A nanobody against a bacterial DUF86 domain-containing protein

The binder covered a mostly helical surface of the target, a bacterial DUF86 domain-containing protein, where hydrophobic side chains lay among polar and charged ones. Every structure and binding effect described here was computed, and none was measured.

Target sequence: MKKREYADYIQDILDAIDSIENFVKDVSLDNFKEDRKTHFAVIRAFEIIGEAANNAYNGLKDKYPQIPWRQMVTMRNKIIHEYFGVDLESVWNTIEQDLPELKSHMLKLKAELTAEEQ

Starting nanobody sequence: QVQLVESGGGLVQAGGSLRLSCAASGFTSFPSELAWYRQAPGKEREWVAAIETFFGEIKYADSVKGRFTISRDNAKNTVYLQMNSLKPEDTAVYYCYVESDGEYWGQGTQVTVSA

Predicted complex (target, then binder):
Amino acid sequence: MKKREYADYIQDILDAIDSIENFVKDVSLDNFKEDRKTHFAVIRAFEIIGEAANNAYNGLKDKYPQIPWRQMVTMRNKIIHEYFGVDLESVWNTIEQDLPELKSHMLKLKAELTAEEQ
Amino acid sequence: QVQLVESGGGLVQAGGSLRLSCAASGFTSFPSELAWYRQAPGKEREWVAAIETFFGEIKYADSVKGRFTISRDNAKNTVYLQMNSLKPEDTAVYYCYVESDGEYWGQGTQVTVSA
Repeated sequence: MKKREYADYIQDILDAIDSIENFVKDVSLDNFKEDRKTHFAVIRAFEIIGEAANNAYNGLKDKYPQIPWRQMVTMRNKIIHEYFGVDLESVWNTIEQDLPELKSHMLKLKAELTAEEQ
Repeated sequence: QVQLVESGGGLVQAGGSLRLSCAASGFTSFPSELAWYRQAPGKEREWVAAIETFFGEIKYADSVKGRFTISRDNAKNTVYLQMNSLKPEDTAVYYCYVESDGEYWGQGTQVTVSA
């Protein structure tokens, strides 16, 4: 798989992060828990992150071990396995505490992949 | 070089509270687990509380459940342990633990709970 194709998966992750940020802008945890439309949209965006990470993982993991590949993929598996019981506080904590650092890593990775194509 | 530095330990009377902090630096890999362990004199180190990242559970040892709260502020690279209703049995050296590309330990902070 060419590095341009990997950059597309990383862009998919970045776009999904941006969507999550927009979905929860000015939203409290209490409102998030009561807003089924928003938490479904957020959960679907996390599934997209996991799917894109799974497609990029084997090609990138050895060169970029600092990226939380396994955690992104495992997150998707937790959503699928929980069926009706996703812990919304755990989702919210991930948005607040994990997503900003993930975004930083993805931006750096995208820049490196794009620079190497030149 | 990875460093974990604990602070906030000390001497407190039973029923009191302490808040431990763990400042992390030098990490280049995203952590998968953040935790606190403790070791009482003459005993093996035991797990106290943990946060798993990315939809991870927050978990507590039965002996501290309802009294201790683990939390984090990733913007400050800091993990906390709020310890309430302290008992003499909580006396130990408390260690910060991070799992990422390996296992990393702090040097520990002493907590002493007097009767």

Residues are numbered sequentially along each chain, without an antibody numbering scheme. At the start, the binder's F30 in CDR1 and F54, F55 and G56 in CDR2 met the target, while framework residues R72 and N74 reached the target's D98 and Q97. Each round was compared with the baseline, the best design up to that point.

Round 1 combined F30W and S32K in CDR1. F30 had rested on the target's P68, D98 and E101, and S32 had grazed Q71. The predicted consequence was stronger binding, and both swaps entered the baseline. W30 kept the old contacts and extended to L102 and H105, K32 still only brushed Q71, and the binder's R72 gained a hydrogen bond to N93. The broader indole ring was the likelier contributor, though neither swap was tested alone.

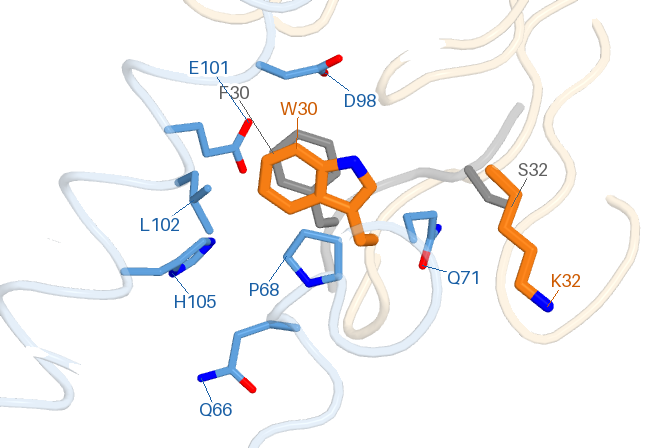
F30W and S32K near the target's P68, Q71, L102 and H105, with old side chains in gray, new ones in orange and target residues in blue. Throughout, dashed lines are the polar contacts of just the one model drawn; the text follows the consensus of the predictions, so the two can differ.

Round 2 introduced G56P and E57F in CDR2. G56 had made a backbone hydrogen bond to the target's S90, which E57 barely reached. Modelled binding showed a large loss relative to the baseline. P56 kept that bond and pressed against S90 and N93, while F57 found no stable partner. Proline may have strained the loop, or the new aromatic ring may have been left exposed.

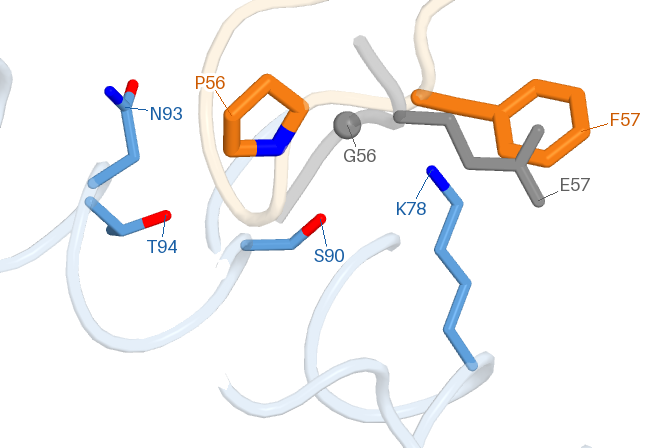
G56P and E57F beside the target's S90, N93 and T94.

Round 3 paired P31K in CDR1 with F55L. P31 had skimmed the target's Q71, and F55 had lain against F46, M75, I79, V91 and T94. This binder outperformed the baseline in the prediction, and both swaps were carried forward. K31 made no lasting contact. L55 stopped packing on T94, as did the binder's F54, but kept its backbone hydrogen bond there and the rest of the hydrophobic patch. Leucine may have fitted more comfortably, or removing proline may have relaxed CDR1.

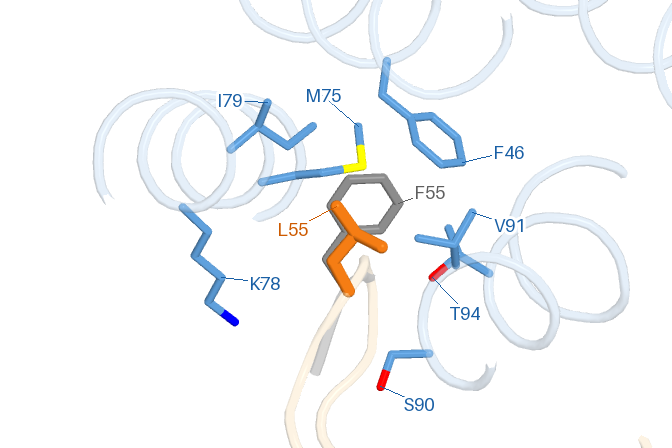
F55L among the target's F46, M75, I79, V91 and T94.

Round 4 tried W30F with T53E in CDR2. W30 had spanned the target's P68, D98, E101, L102 and H105, and T53 had just touched D98. Affinity was predicted to decrease. The smaller F30 lost D98, the binder's K32 slipped off Q71, and E53 brought its negative charge up against D98. Repulsion between the carboxylates and reduced coverage at position 30 were both plausible costs.

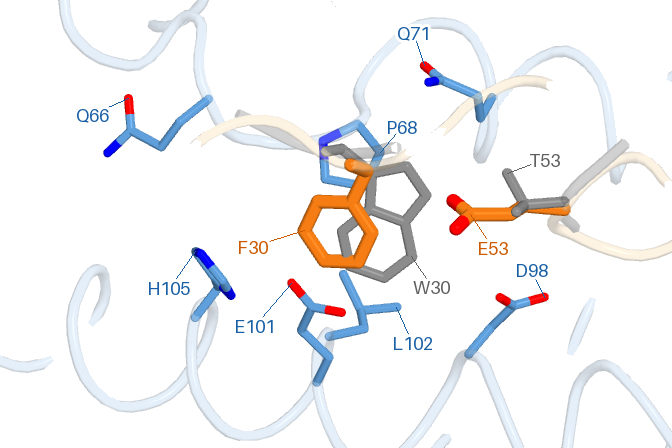
W30F and T53E near the target's P68, D98 and H105.

Round 5 made the single swap G56F, at the glycine whose backbone bonded to the target's S90. Computed binding was preserved, and the baseline stood. F56 kept the bond and spread over F46, M75, I79, V86, S90, V91 and T94, while the binder's L55 gave up F46, I79 and V91. The ring seemed mainly to take over a patch that was already occupied.

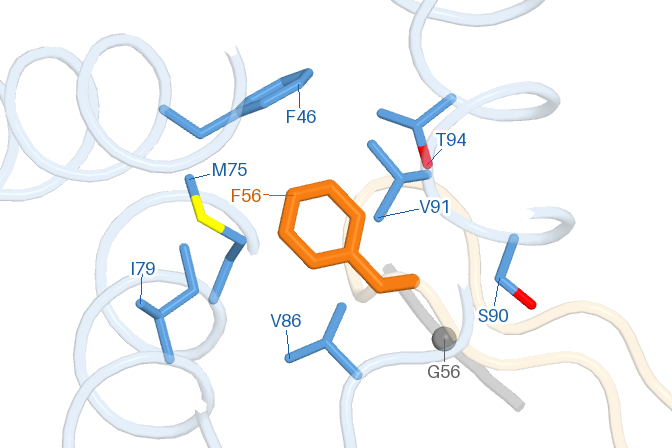
G56F with the target's F46, I79, V86, S90 and V91.

Round 6 combined W30Y and G56L, replacing the ring that ran from the target's P68 to H105 and the glycine at S90. The result was a large predicted loss. Y30 hydrogen-bonded to D98 and made backbone bonds with Q66 and H105, and the binder's K31 gained a salt bridge to E101. L56 settled on N93, while L55 lost F46. The added polar contacts apparently did not make up for the altered packing, but the swaps could not be separated.

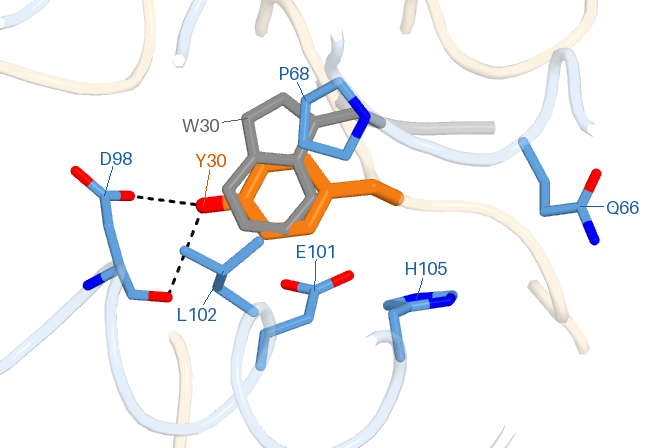
W30Y with the target's Q66, P68, D98, E101 and H105.

Round 7 joined W30H to F54L. W30 had covered the stretch from the target's P68 to H105, and F54 had contacted P68, Q71, M72, M75, D98 and L102. In the model, this binder underperformed the baseline. H30 hydrogen-bonded to Q66 and E101 but no longer packed on D98 or H105, and L54 let go of M72 and L102. Both side chains had shrunk, so either could have been responsible.

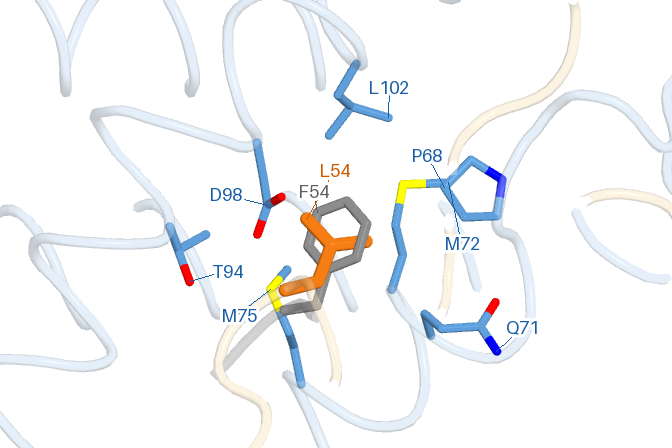
F54L with the target's P68, Q71, M72, M75 and L102.

Round 8 tested F54Q alone, at the ring lying between the target's P68, M75 and L102. Affinity was expected to fall. Q54 touched only Q71, and the backbone hydrogen bonds from binder position 54 to D98 and from G56 to S90 disappeared. A polar amide was probably a poor match for this partly greasy site, and the loop seemed to loosen with it.

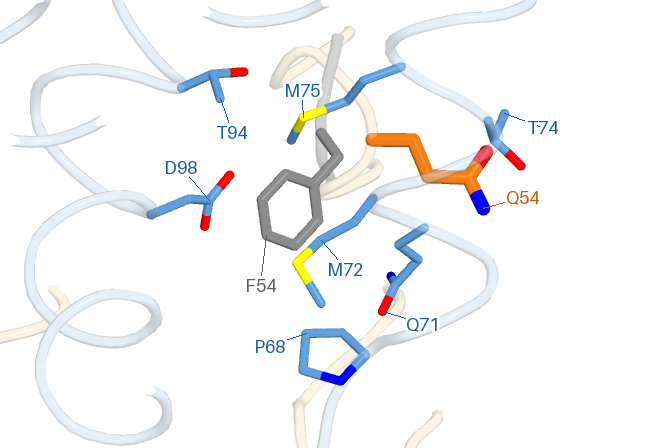
F54Q near the target's Q71, M75 and D98.

Round 9 brought together W30F and F54N, changing both rings that shared the target's P68, D98 and L102. The computed consequence was much weaker binding. No reliable bound arrangement emerged, so contacts could not explain the result. A polar residue at 54 would fit the loss seen with glutamine, perhaps compounded by the smaller ring at 30.

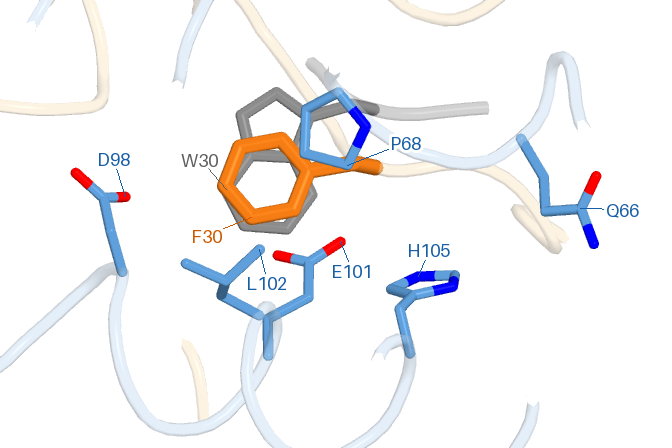
W30F with the target's P68, D98, L102 and H105.

Round 10 made T28N in CDR1 and L55Q. T28 had grazed the target's Q66, and L55 had sat on F46, M75, I79 and V91. Predicted binding was on a par with the baseline, and neither swap was kept. N28 only brushed Q66 and H105. Q55 retained just M75 and the backbone bond to T94, while the binder's S29 gained Q66 and F54 gained T94. Those gains may have compensated, or position 55 may have depended less on hydrophobic packing than its contacts suggested.

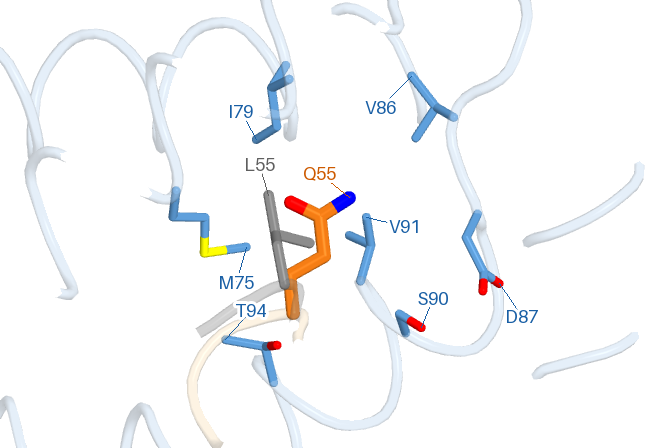
L55Q near the target's M75, I79, V91 and T94.

Round 11 tried F54V and L55I, at the neighbours that together covered the target from P68 and L102 across to F46 and V91. This binder was predicted to perform like the baseline, which stayed unchanged. V54 touched Q71 and M75, I55 touched F46, M75 and T94, and the backbone bonds to D98 and T94 survived. Smaller hydrophobic residues seemed sufficient to keep the loop seated.

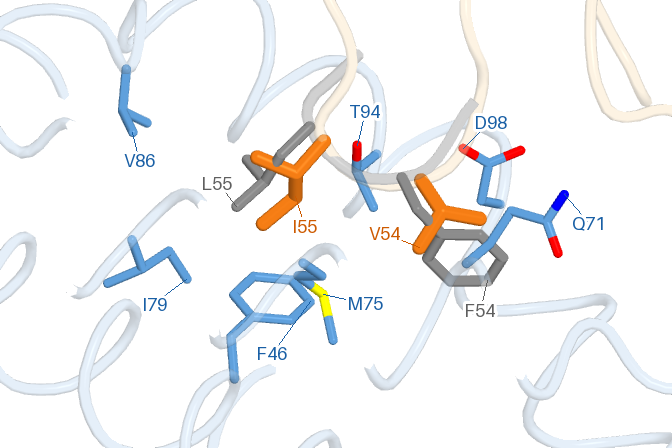
F54V and L55I with the target's F46, Q71, M75, T94 and D98.

Round 12 was E52S, at a CDR2 glutamate in marginal contact with the target's K78. Affinity was expected to stay put, and the swap was not adopted. S52 had no persistent contact, suggesting that the glutamate's attraction to K78 had contributed little.

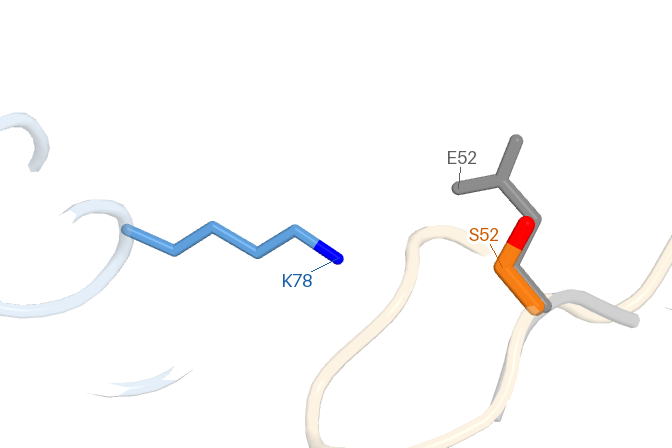
E52S near the target's K78.

Round 13 combined T28L and L55F. T28 had been at the edge of the target's Q66, and L55 on the patch around F46 and I79. The modelled consequence was weaker binding. L28 found no steady partner, F55 added V86, T94 and a backbone bond to K78, and the binder's R72 lost its hydrogen bond to N93. As in round 3, the design with leucine at 55 came out ahead, though again a second swap clouded the comparison.

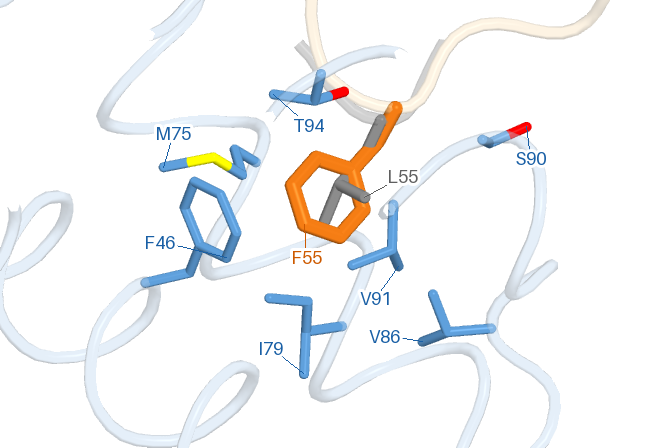
L55F among the target's F46, M75, I79, V86 and V91.

Round 14 placed S29W in CDR1, where serine had made no consistent contact with the target. Computed binding showed parity with the baseline, so serine stayed. W29 lay against the target's P65 and Q66, a rim position probably too exposed to reward a large ring.

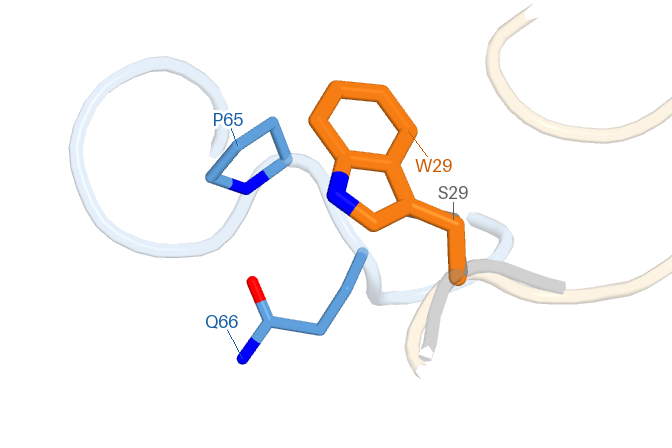
S29W beside the target's P65 and Q66.

Round 15 made F54L by itself, replacing the ring that touched the target's P68, Q71, M72, M75, D98 and L102. This binder outperformed the baseline in the prediction and replaced it. L54 released M72 and L102, kept its backbone bond to D98 and added one to K78. The binder's K32 and T53 gained backbone hydrogen bonds to Q71, and S29 met Q66. A slimmer hydrophobic side chain probably let both loops settle closer. The result also pointed to W30H as the liability in round 7.

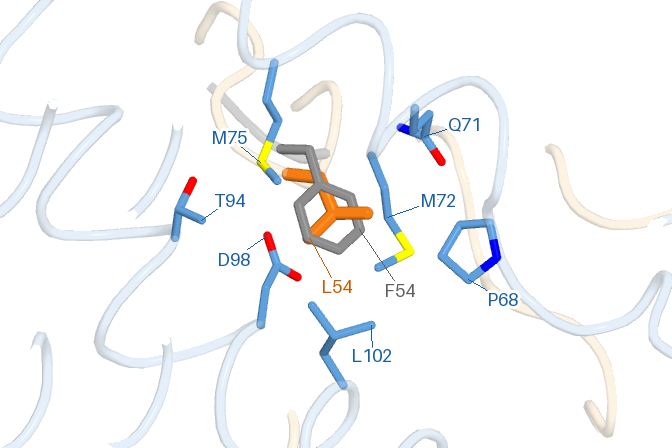
F54L with the target's P68, Q71, M75 and D98.

Round 16 paired K32Y with E57D. K32 had packed on the target's Q71 and bonded to it through the backbone, while E57 had no stable contact. Affinity was predicted to hold level, and the baseline was retained. Y32 lay on P68 and Q71 without the hydrogen bond, and D57 remained unengaged. Added packing may have roughly offset the lost bond.

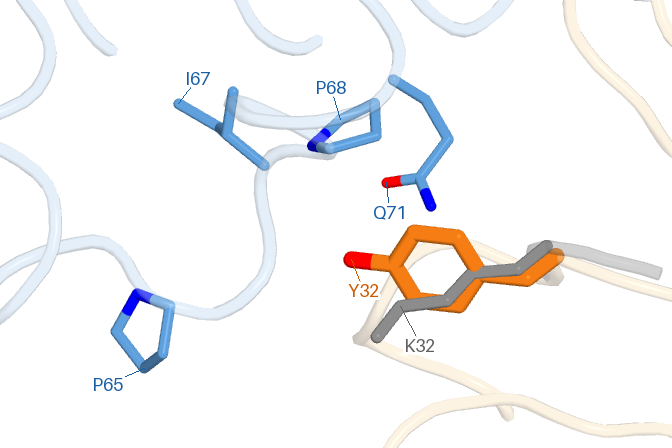
K32Y near the target's P68 and Q71.

Round 17 combined L55I and G56D. L55 had covered the target's F46, M75, I79 and V91, and G56 had lightly touched K78 and S90. The predicted consequence was sharply weakened binding. D56 came close to the like-charged D98, I55 lost F46, V91 and the bond to T94, and the binder's K32 and T53 lost their bonds to Q71. Since isoleucine had been tolerated in round 11, repulsion from the aspartate was the likelier cause.

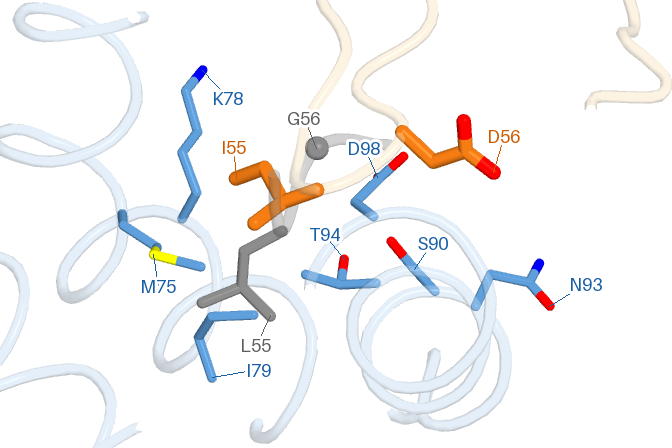
L55I and G56D near the target's M75, K78, I79 and D98.

The best design overall came from round 15 and carried F30W, P31K, S32K, F54L and F55L. It was predicted to bind far better than the starting nanobody, with a confidently modelled interface.

Final sequence: QVQLVESGGGLVQAGGSLRLSCAASGFTSWKKELAWYRQAPGKEREWVAAIETLLGEIKYADSVKGRFTISRDNAKNTVYLQMNSLKPEDTAVYYCYVESDGEYWGQGTQVTVSA

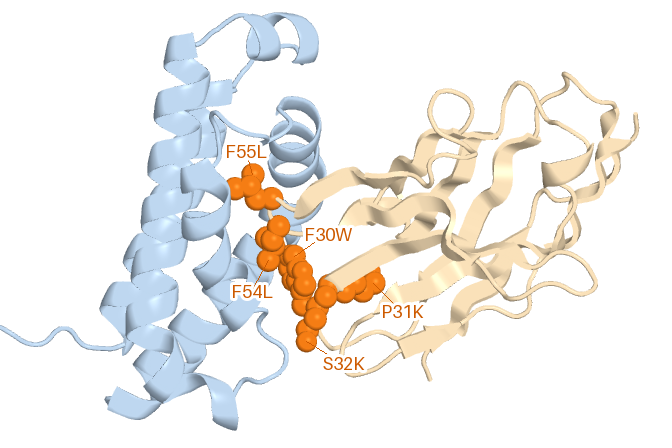
The final complex, with the target in pale blue, the binder in pale orange and side chains that differ from the start as orange spheres.

The predictions favored an interface carried by binder positions 30, 54 and 55. Tryptophan at 30 covered the target from P68 to H105, and every design with a smaller ring there fared worse, though always alongside another swap. Position 54 called for a hydrophobic residue against P68 and M75, ideally leucine, and did poorly with polar amides. Leucine also suited 55, on F46, M75, I79 and V91, although that position was more forgiving. Hydrogen bonds to Q71, K78, T94 and D98 supported this core, as did framework R72 and N74 at N93, Q97 and D98. Glycine was the safe choice at 56, where phenylalanine was tolerated but proline, leucine and aspartate each appeared in a much poorer design. The predictions argued against acidic side chains near the target's D98, and showed no reward for extra bulk at the rim of CDR1.